The binder covers a strand-rich surface of a glyoxalase/bleomycin resistance/dioxygenase family protein from Bacteroidota, along with the loops that border it. Acidic side chains line much of this surface, interspersed with hydrophobic patches and exposed backbone. The binder, an 82-residue minibinder, meets it with two helices and a C-terminal tail. All structures and binding effects described here are computed predictions, not measurements.

Target sequence: MEFDRTGIILYTSEYKKCVEFYRNIIGLTKMFETENLTCFKFGGSYLMVELADEYRGTETESDRIKTCLRMNVPNVKELADKLTEKNVEVDYQEHSWGTIAKFFDPDGNLCAFRDSDTFEKQIIK

Starting binder, the initial running best: GSSGLSGESLERNAANALRRQRWLVAATARLAELQRQLAELEAKAAGAGGFSPEEKKEYYRLRREIRKTRRRIDYLKQPDRP

Co-folded model of the target and the binder:
């Protein structure tokens, strides 16, 4: 299987500091920005920084999802159905902004298939 | 509002939301059971003066499963992120 793009989301409560770090210190070029989310070019892939809620109550950092591995594809539903056939629990979502399928690997890492068409329309040019 | 979603998409989204709620209930029940098993293991070790090597392996296995289950619950509380 080949993906149109790959990337990663970092979920952080230090949104402004992280965006400043990757833009100004590391020197990544921004691909697009929405409310509380900035996407950077990251070699042949992309790095998204997204604001996450603060801790609530007794939750620890190990209880929080900090990343999402991203794989951009032309047909998200087709791949979501293939994963479901292999007994992977898949959360398939259709939104006005795009189509996405979310699932976990065996170690509890969050992964997503994202439709390429609506992702590409977000890129500033 | 929603802009441009088909009737089929809205039906799939509603069915998927219902399935996510069932997943949250199941994950919550699984967490409670894992926590019960961990507490039982800890009580046995306290009465015996520590973990045997096999109990120590089970202790770390339960802790990993608890962490994974808590992360799944964390996701299910905010599933609509991009």
């Amino acid at each position: 299987m080949e993906f149109d793009r790959t990337g990663i989301i970092l979920y952080t409560s230090e949104y402004k500091k992280c965006v400043e770090f990757y833009r100004n210190i590391i020197g990544l070029t921004k691909m697009f920005e929405t409310e509380n989310l900035t996407c950077f070019k990251f070699g042949g892939s992309y790095l998204m920084v997204e604001l996450a809620d603060e801790y609530r109550g007794t939750e620890t950092e190990s209880d929080r999802i900090k990343t999402c591995l991203r794989m951009n594809v032309p047909n998200v539903k087709e791949l979501a159905d293939k994963l479901t056939e292999k007994n992977v629990e898949v959360d398939y979502q259709e939104h006005s902004w795009g189509t996405i399928a979310k699932f976990f690997d065996p170690d509890g890492n969050l992964c997503a298939f994202r439709d390429s068409d609506t992702f590409e329309k977000q890129i500033i040019k | 509002g929603s802009s441009g979603l088909s009737g089929e998409s809205l039906e799939r989204n509603a069915a998927n939301a219902l399935r996510r709620q069932r997943w949250l209930v199941a994950a919550t029940a699984r967490l409670a059971e894992l926590q019960r098993q961990l507490a039982e293991l800890e009580a046995k070790a306290a009465g015996a003066g520590g973990f045997s090597p096999e109990e120590k392996k089970e202790y770390y296995r339960l802790r990993r499963e608890i962490r994974k289950t808590r992360r799944r619950i964390d996701y299910l509380k905010q599933p609509d992120r991009p």

Mutations always refer to the binder, and the residues it contacts belong to the target.

With W23->R/R70->K/D74->R/Y75->R, the binder is predicted to grip the target far less well. No reliable pose emerges. Originally, binder W23 lies against target E89, V90 and D91, while Y75 packs among target I65, K102, F104 and L110. Losing both rings may be costly, although the changes at 70 and 74 also disturb salt bridges to target D63 and R64.

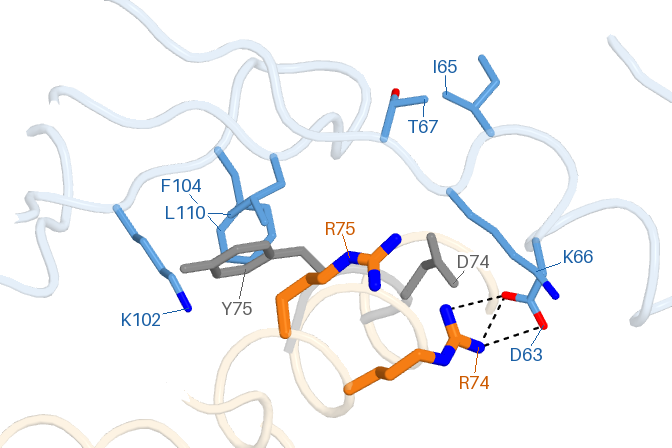
Y75->R and D74->R near target D63, I65, K102, F104 and L110, with old side chains gray, new ones orange and target residues blue. Here and below, any dashes link polar atoms that lie close in one sampled model; the description keeps to bonds found in a majority of the models.

The R19->F variant is a weaker predicted binder than the running best. The first-helix arginine hydrogen-bonds to the backbone of target V90, which phenylalanine cannot do. The variant's pose is too uncertain to confirm that explanation.

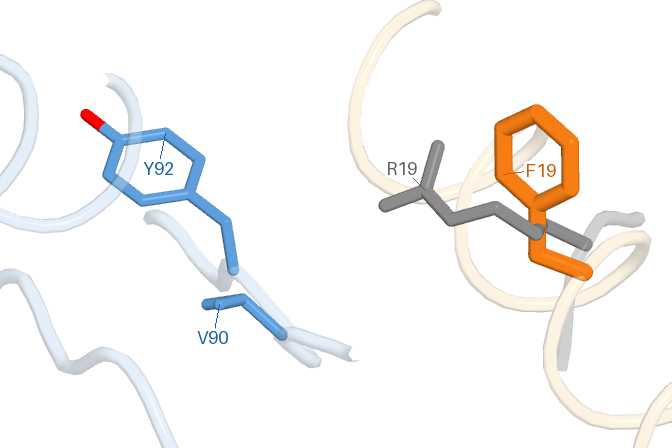
R19->F beside target V90 and Y92.

The D74->N variant is judged equivalent to the running best in computed binding. On the second helix, aspartate forms a salt bridge with target R64 but sits near the like-charged E59. Asparagine gives up both and hydrogen-bonds to the backbone of target D63, so attraction and repulsion may roughly cancel.

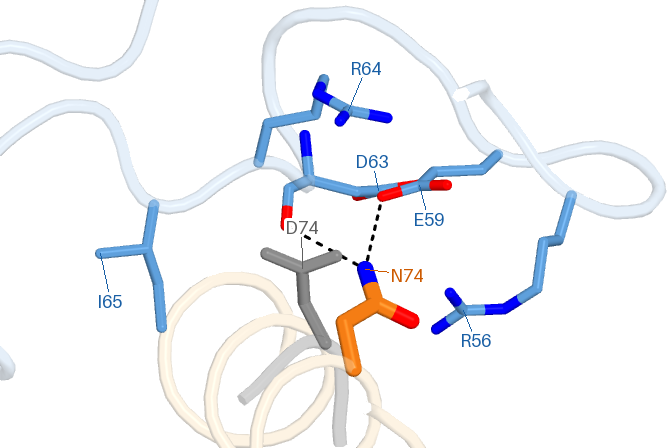
D74->N among target E59, D63, R64 and I65.

Relative to the running best, N16->M is predicted to bind better. The first helix trades a hydrogen bond to the backbone of target Y92 for packing against D91. A flexible nonpolar side chain may cover this strand more effectively than a short amide. The mutation is kept.

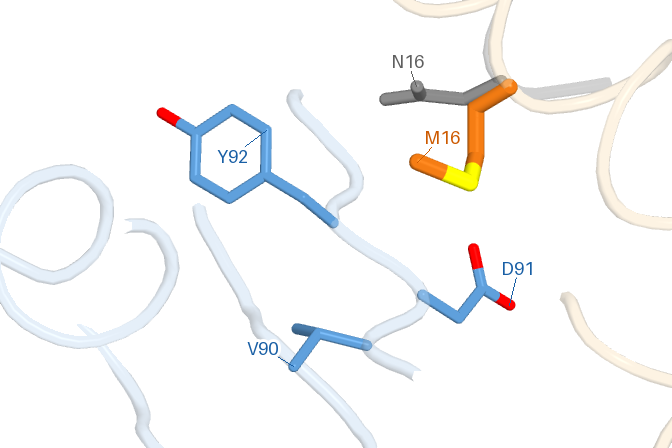
N16->M beside target V90, D91 and Y92.

Assessed next, P82->Q far outperforms the running best in the prediction. The terminal residue still packs on target L37 and W97, and its backbone now hydrogen-bonds to target E50, R70 and K102. Releasing proline's ring constraint plausibly lets the chain end settle among these partners. Q82 is carried forward with M16.

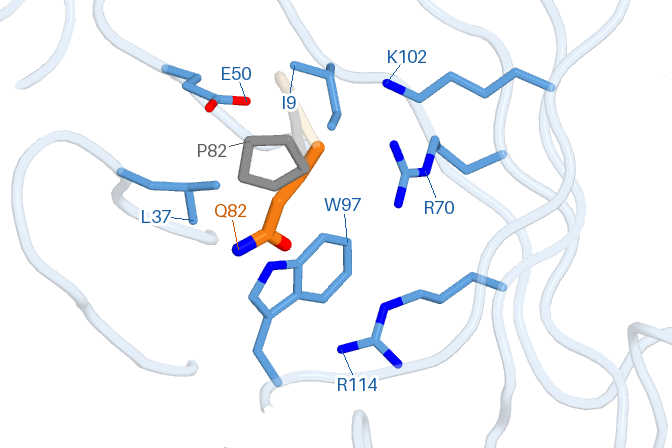
P82->Q among target L37, E50, R70, W97 and K102.

With R12->W/R71->F/Y75->D/Q78->E, the modelled grip is much weaker. The pose shifts, and the binder loses R12's salt bridge to target E94 and R71's hydrogen bonds to the backbone of target S62, R64 and G108. Binder D75 pairs with target K102 but brings negative charge near D91. No single cause can be separated.

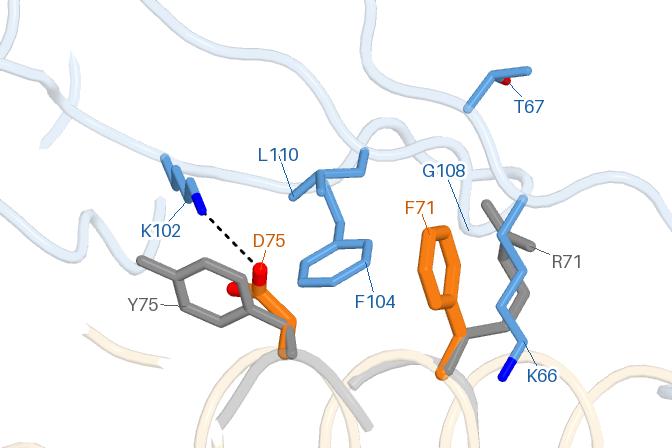
R71->F and Y75->D near target K102, F104, G108 and L110, with the old binder overlaid on the new pose.

The D74->I variant is no different from the running best in predicted binding. Isoleucine packs against target E59 and D63 instead of R64 and I65, giving up a hydrogen bond to the I65 backbone. This position apparently accepts nonpolar contact as readily as polar contact.

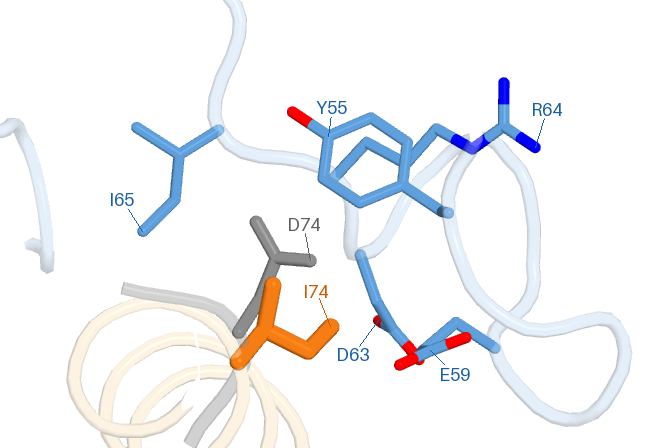
D74->I among target E59, D63, R64 and I65.

The R20->K/W23->F/R72->Q/D74->N variant is judged far worse in computed binding. Binder K20 preserves the salt bridge to target D91, but Q72 loses the one to E89, and F23 no longer reaches target V90 or D91. Since D74->N was neutral alone, suspicion falls on the other mutations.

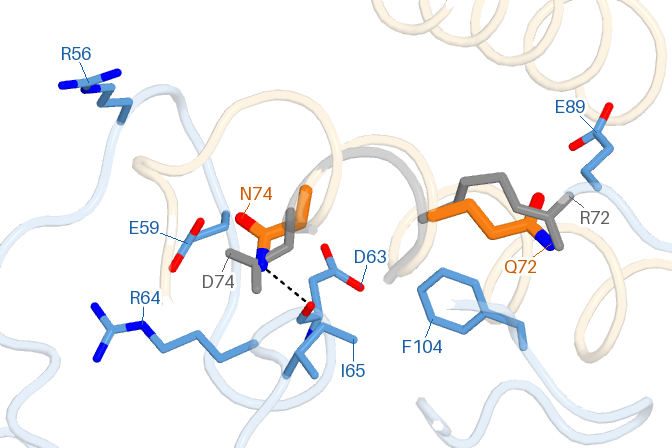
D74->N and R72->Q with target D63, R64, E89 and F104.

Relative to the running best, W23->F alone is predicted to bind far worse. Tryptophan spans target E89, V90 and D91, whereas phenylalanine only grazes E89. Binder L5 and S9 also lose contact with target H95 and E94, suggesting that the larger ring helps seat the whole first helix. This mutation could by itself account for the preceding result.

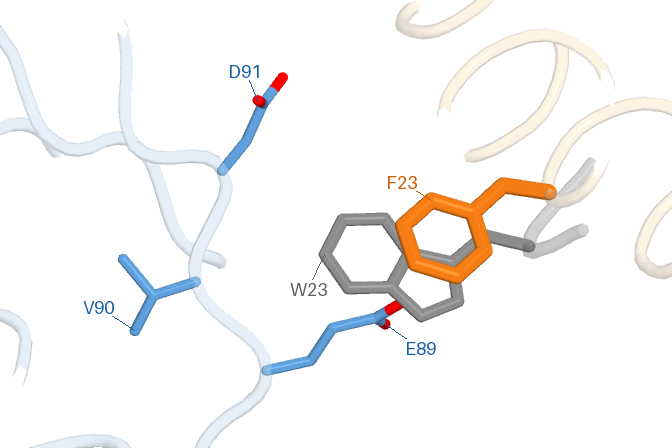
W23->F beside target E89, V90 and D91.

On assessment, G1->S is expected to perform like the running best. Neither residue makes a lasting target contact from the N-terminal loop, and the mutation is set aside.

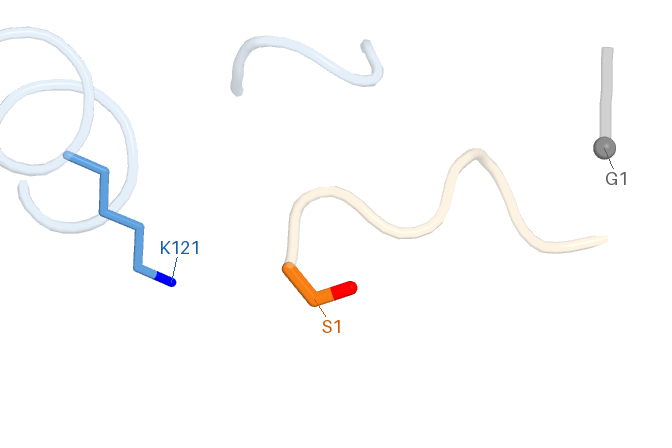
G1->S and target K121, with the old binder overlaid on the new pose.

With R12->N, the predicted grip is about the same. The salt bridge to target E94 dwindles to a marginal contact. That ion pair seems dispensable, perhaps because binder S9 and N13 also engage E94.

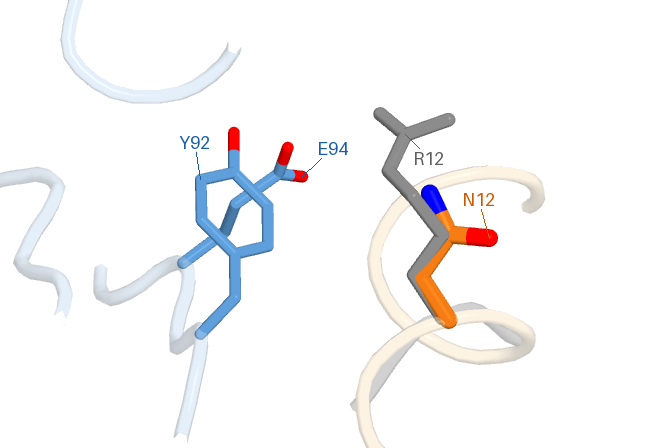
R12->N beside target Y92 and E94.

The R12->T/N13->D/K68->E/Q82->Y variant is a far weaker predicted binder than the running best. The first helix largely releases target E94, and binder E68 places an acid beside target D107. Binder Y82 finds target Y11, I65 and L110 but abandons L37, W97, E50 and R70. Any of these changes could contribute.

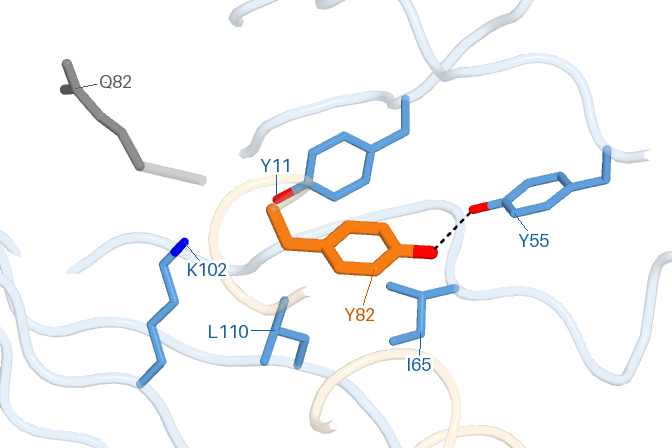
Q82->Y among target Y11, Y55, I65, K102 and L110, with the old binder overlaid on the new pose.

The S3->V/R12->K/N13->S/R67->Q variant is judged worse in modelled binding. Binder K12 retains the salt bridge to target E94, but S13 loses asparagine's hydrogen bond to its backbone, and the L5 and S9 contacts disappear. Positions 3 and 67 had little contact to lose, so the shortened residue 13 is a plausible, though unisolated, cause.

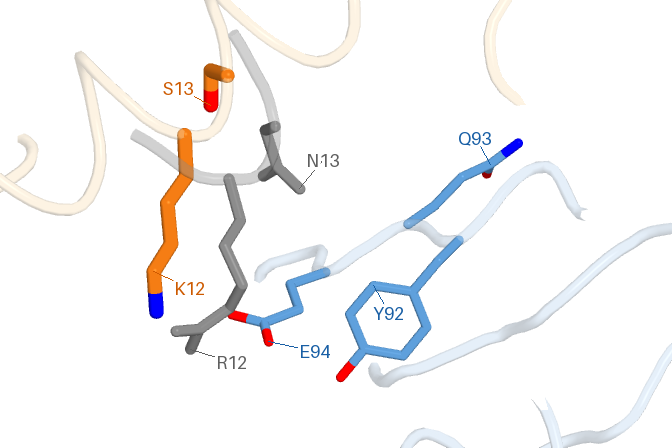
R12->K and N13->S beside target Y92, Q93 and E94.

Relative to the running best, S9->P/R72->I/R81->N/Q82->S is expected to bind far worse. In a shifted pose, binder P9 loses target E94 and may distort the helix, while I72 loses the salt bridge to target E89. Binder N81 keeps its predecessor's contacts, and S82 retains backbone hydrogen bonds but no longer packs on target L37 and W97.

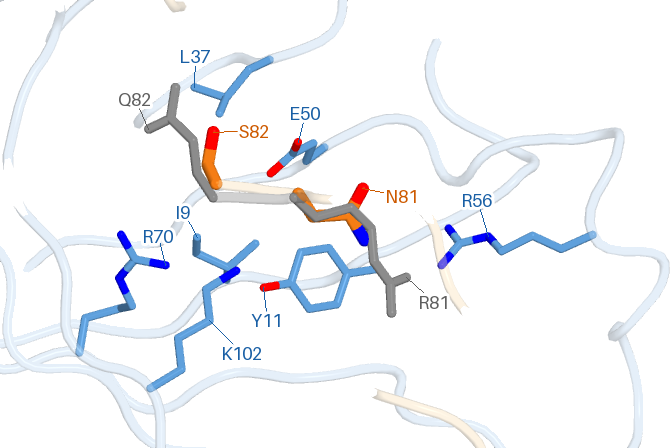
Q82->S and R81->N among target Y11, L37, E50, R70 and K102.

Once assessed, M16->Q/W23->H/R71->E/Q82->W falls far below the running best in predicted binding. Binder W82 packs broadly, adding target F32, M48 and Q122. However, Q16 and H23 hardly reach the target, and E71 forfeits arginine's hydrogen bonds to the target backbone. Any benefit from the terminal tryptophan is hidden among these losses.

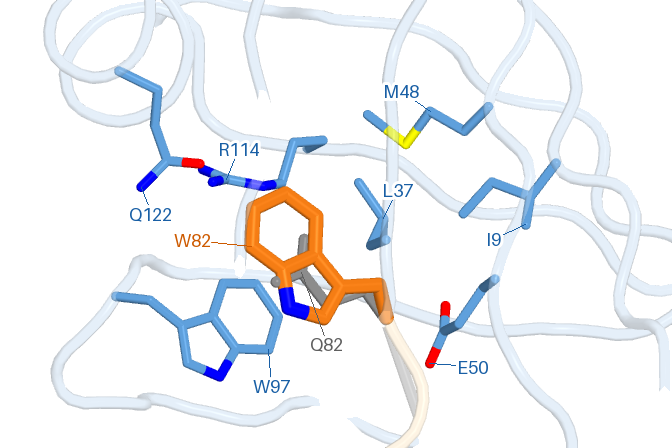
Q82->W among target L37, M48, E50, W97 and Q122.

With G1->S/D74->I/K77->H/Q78->N, the binder is predicted to grip better, and all four mutations are carried forward. Binder I74 again packs on target E59 and D63, and K68 gains contact with target G108. Yet S1 only brushes the target, H77 has no stable contact, and N78 loses glutamine's hydrogen bond to target D53. The first two mutations were neutral alone, which points to the other two or the combination, but the contacts offer no clear explanation.

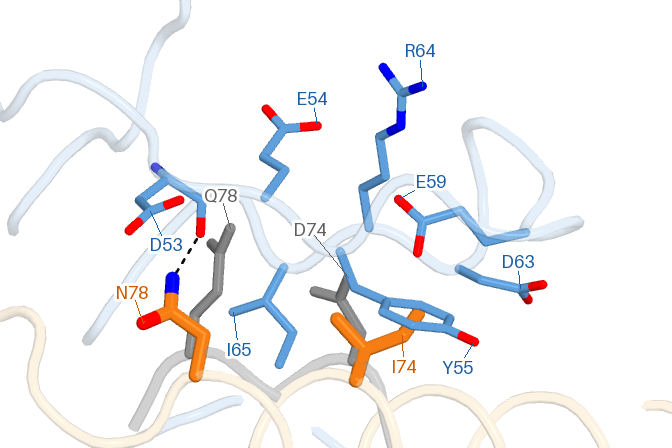
D74->I and Q78->N near target D53, E54, E59 and D63.

The M16->R/R20->K/R67->Y/K68->Y variant is a weaker predicted binder than the running best. Binder R16 takes over the salt bridge to target D91 as K20 disengages, at the cost of methionine's packing on D91 and Y92. The tyrosines lose hydrogen bonds to the backbone of target S62 and P106, although Y68 gains one to D107. Removing two positive charges near this acidic surface may also matter.

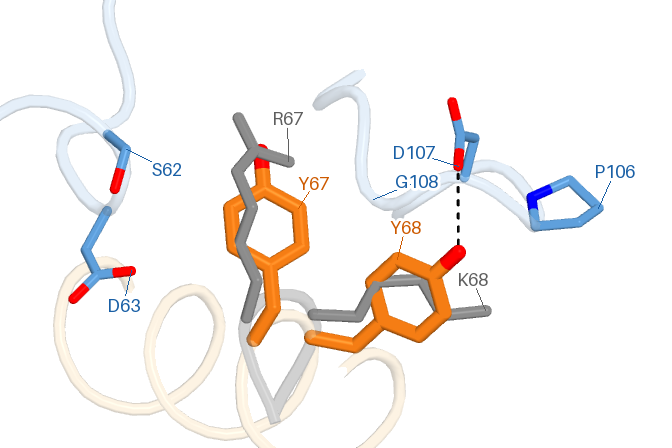
K68->Y and R67->Y near target S62, D63, P106, D107 and G108.

The N13->T/Y75->N/P79->Y/Q82->D variant is judged far worse in computed binding. The pose shifts, with binder Y79 taking over much of Y75's site at target D91, K102 and L110. That exchange evidently does not offset the losses: T13 releases target E94, P79's backbone hydrogen bonds to target Q93 and K102 vanish, and D82 is nearly detached.

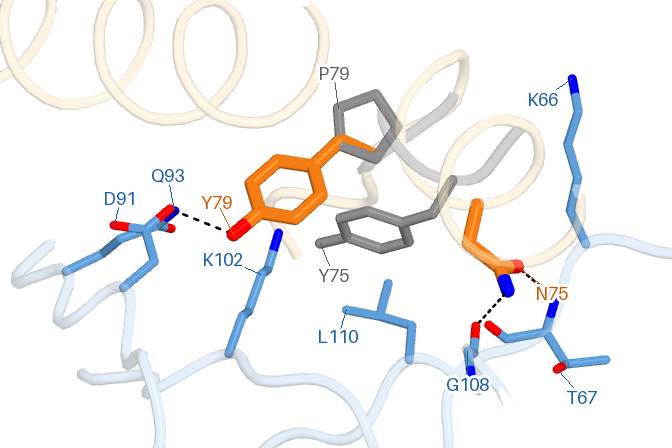
Y75->N and P79->Y near target D91, Q93, K102 and L110, with the old binder overlaid on the new pose.

Relative to the running best, I74->N is predicted to bind about the same. Packing on target E59 and D63 gives way to contact with R64 and hydrogen bonds to E59 and the I65 backbone. Polar and nonpolar contacts again seem interchangeable here, and I74 stays.

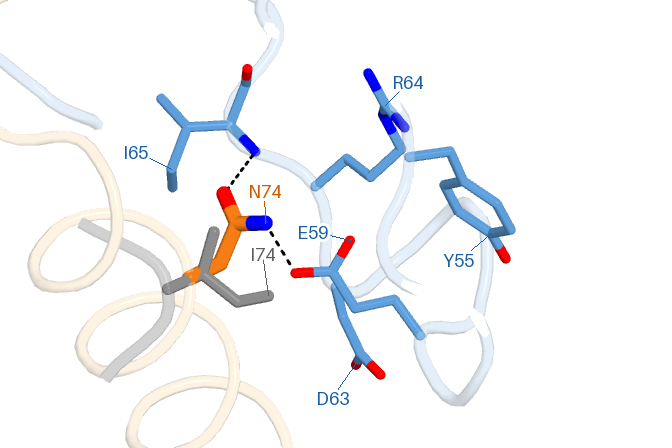
I74->N among target E59, D63, R64 and I65.

The best design overall carries G1->S/N16->M/D74->I/K77->H/Q78->N/P82->Q. It has a confidently modelled interface and is predicted to bind far better than the starting binder.

Final sequence: SSSGLSGESLERNAAMALRRQRWLVAATARLAELQRQLAELEAKAAGAGGFSPEEKKEYYRLRREIRKTRRRIIYLHNPDRQ

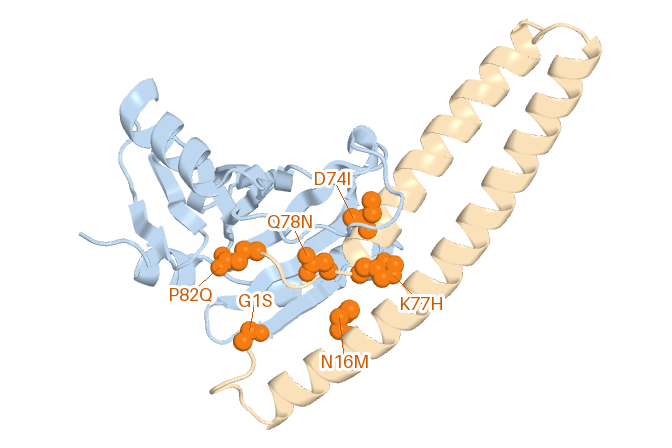
The final complex, with the target pale blue, the binder pale orange and side chains that differ from the start shown as orange spheres.

For this target, the predictions favor a first helix that covers the stretch from target E89 to E94, with tryptophan at binder position 23, methionine at 16 and arginine rather than phenylalanine at 19. At position 82 they favor glutamine over proline, with its backbone hydrogen-bonded to target E50 and R70 and packing maintained on L37 and W97. These preferences rest on single mutations.

Combined mutations suggest, less firmly, keeping binder S9 and N13 against target E94, Y75 against target F104 and L110, and P79 beside target Q93 and K102. They also favor basic residues at binder positions 68, 71 and 72, facing acidic side chains and exposed backbone. Positions 1, 12 and 74 tolerate the single substitutions tried. The changes to avoid are a smaller ring at 23 and, more tentatively, loss of the ring at 75 or new acids near target D91 and D107.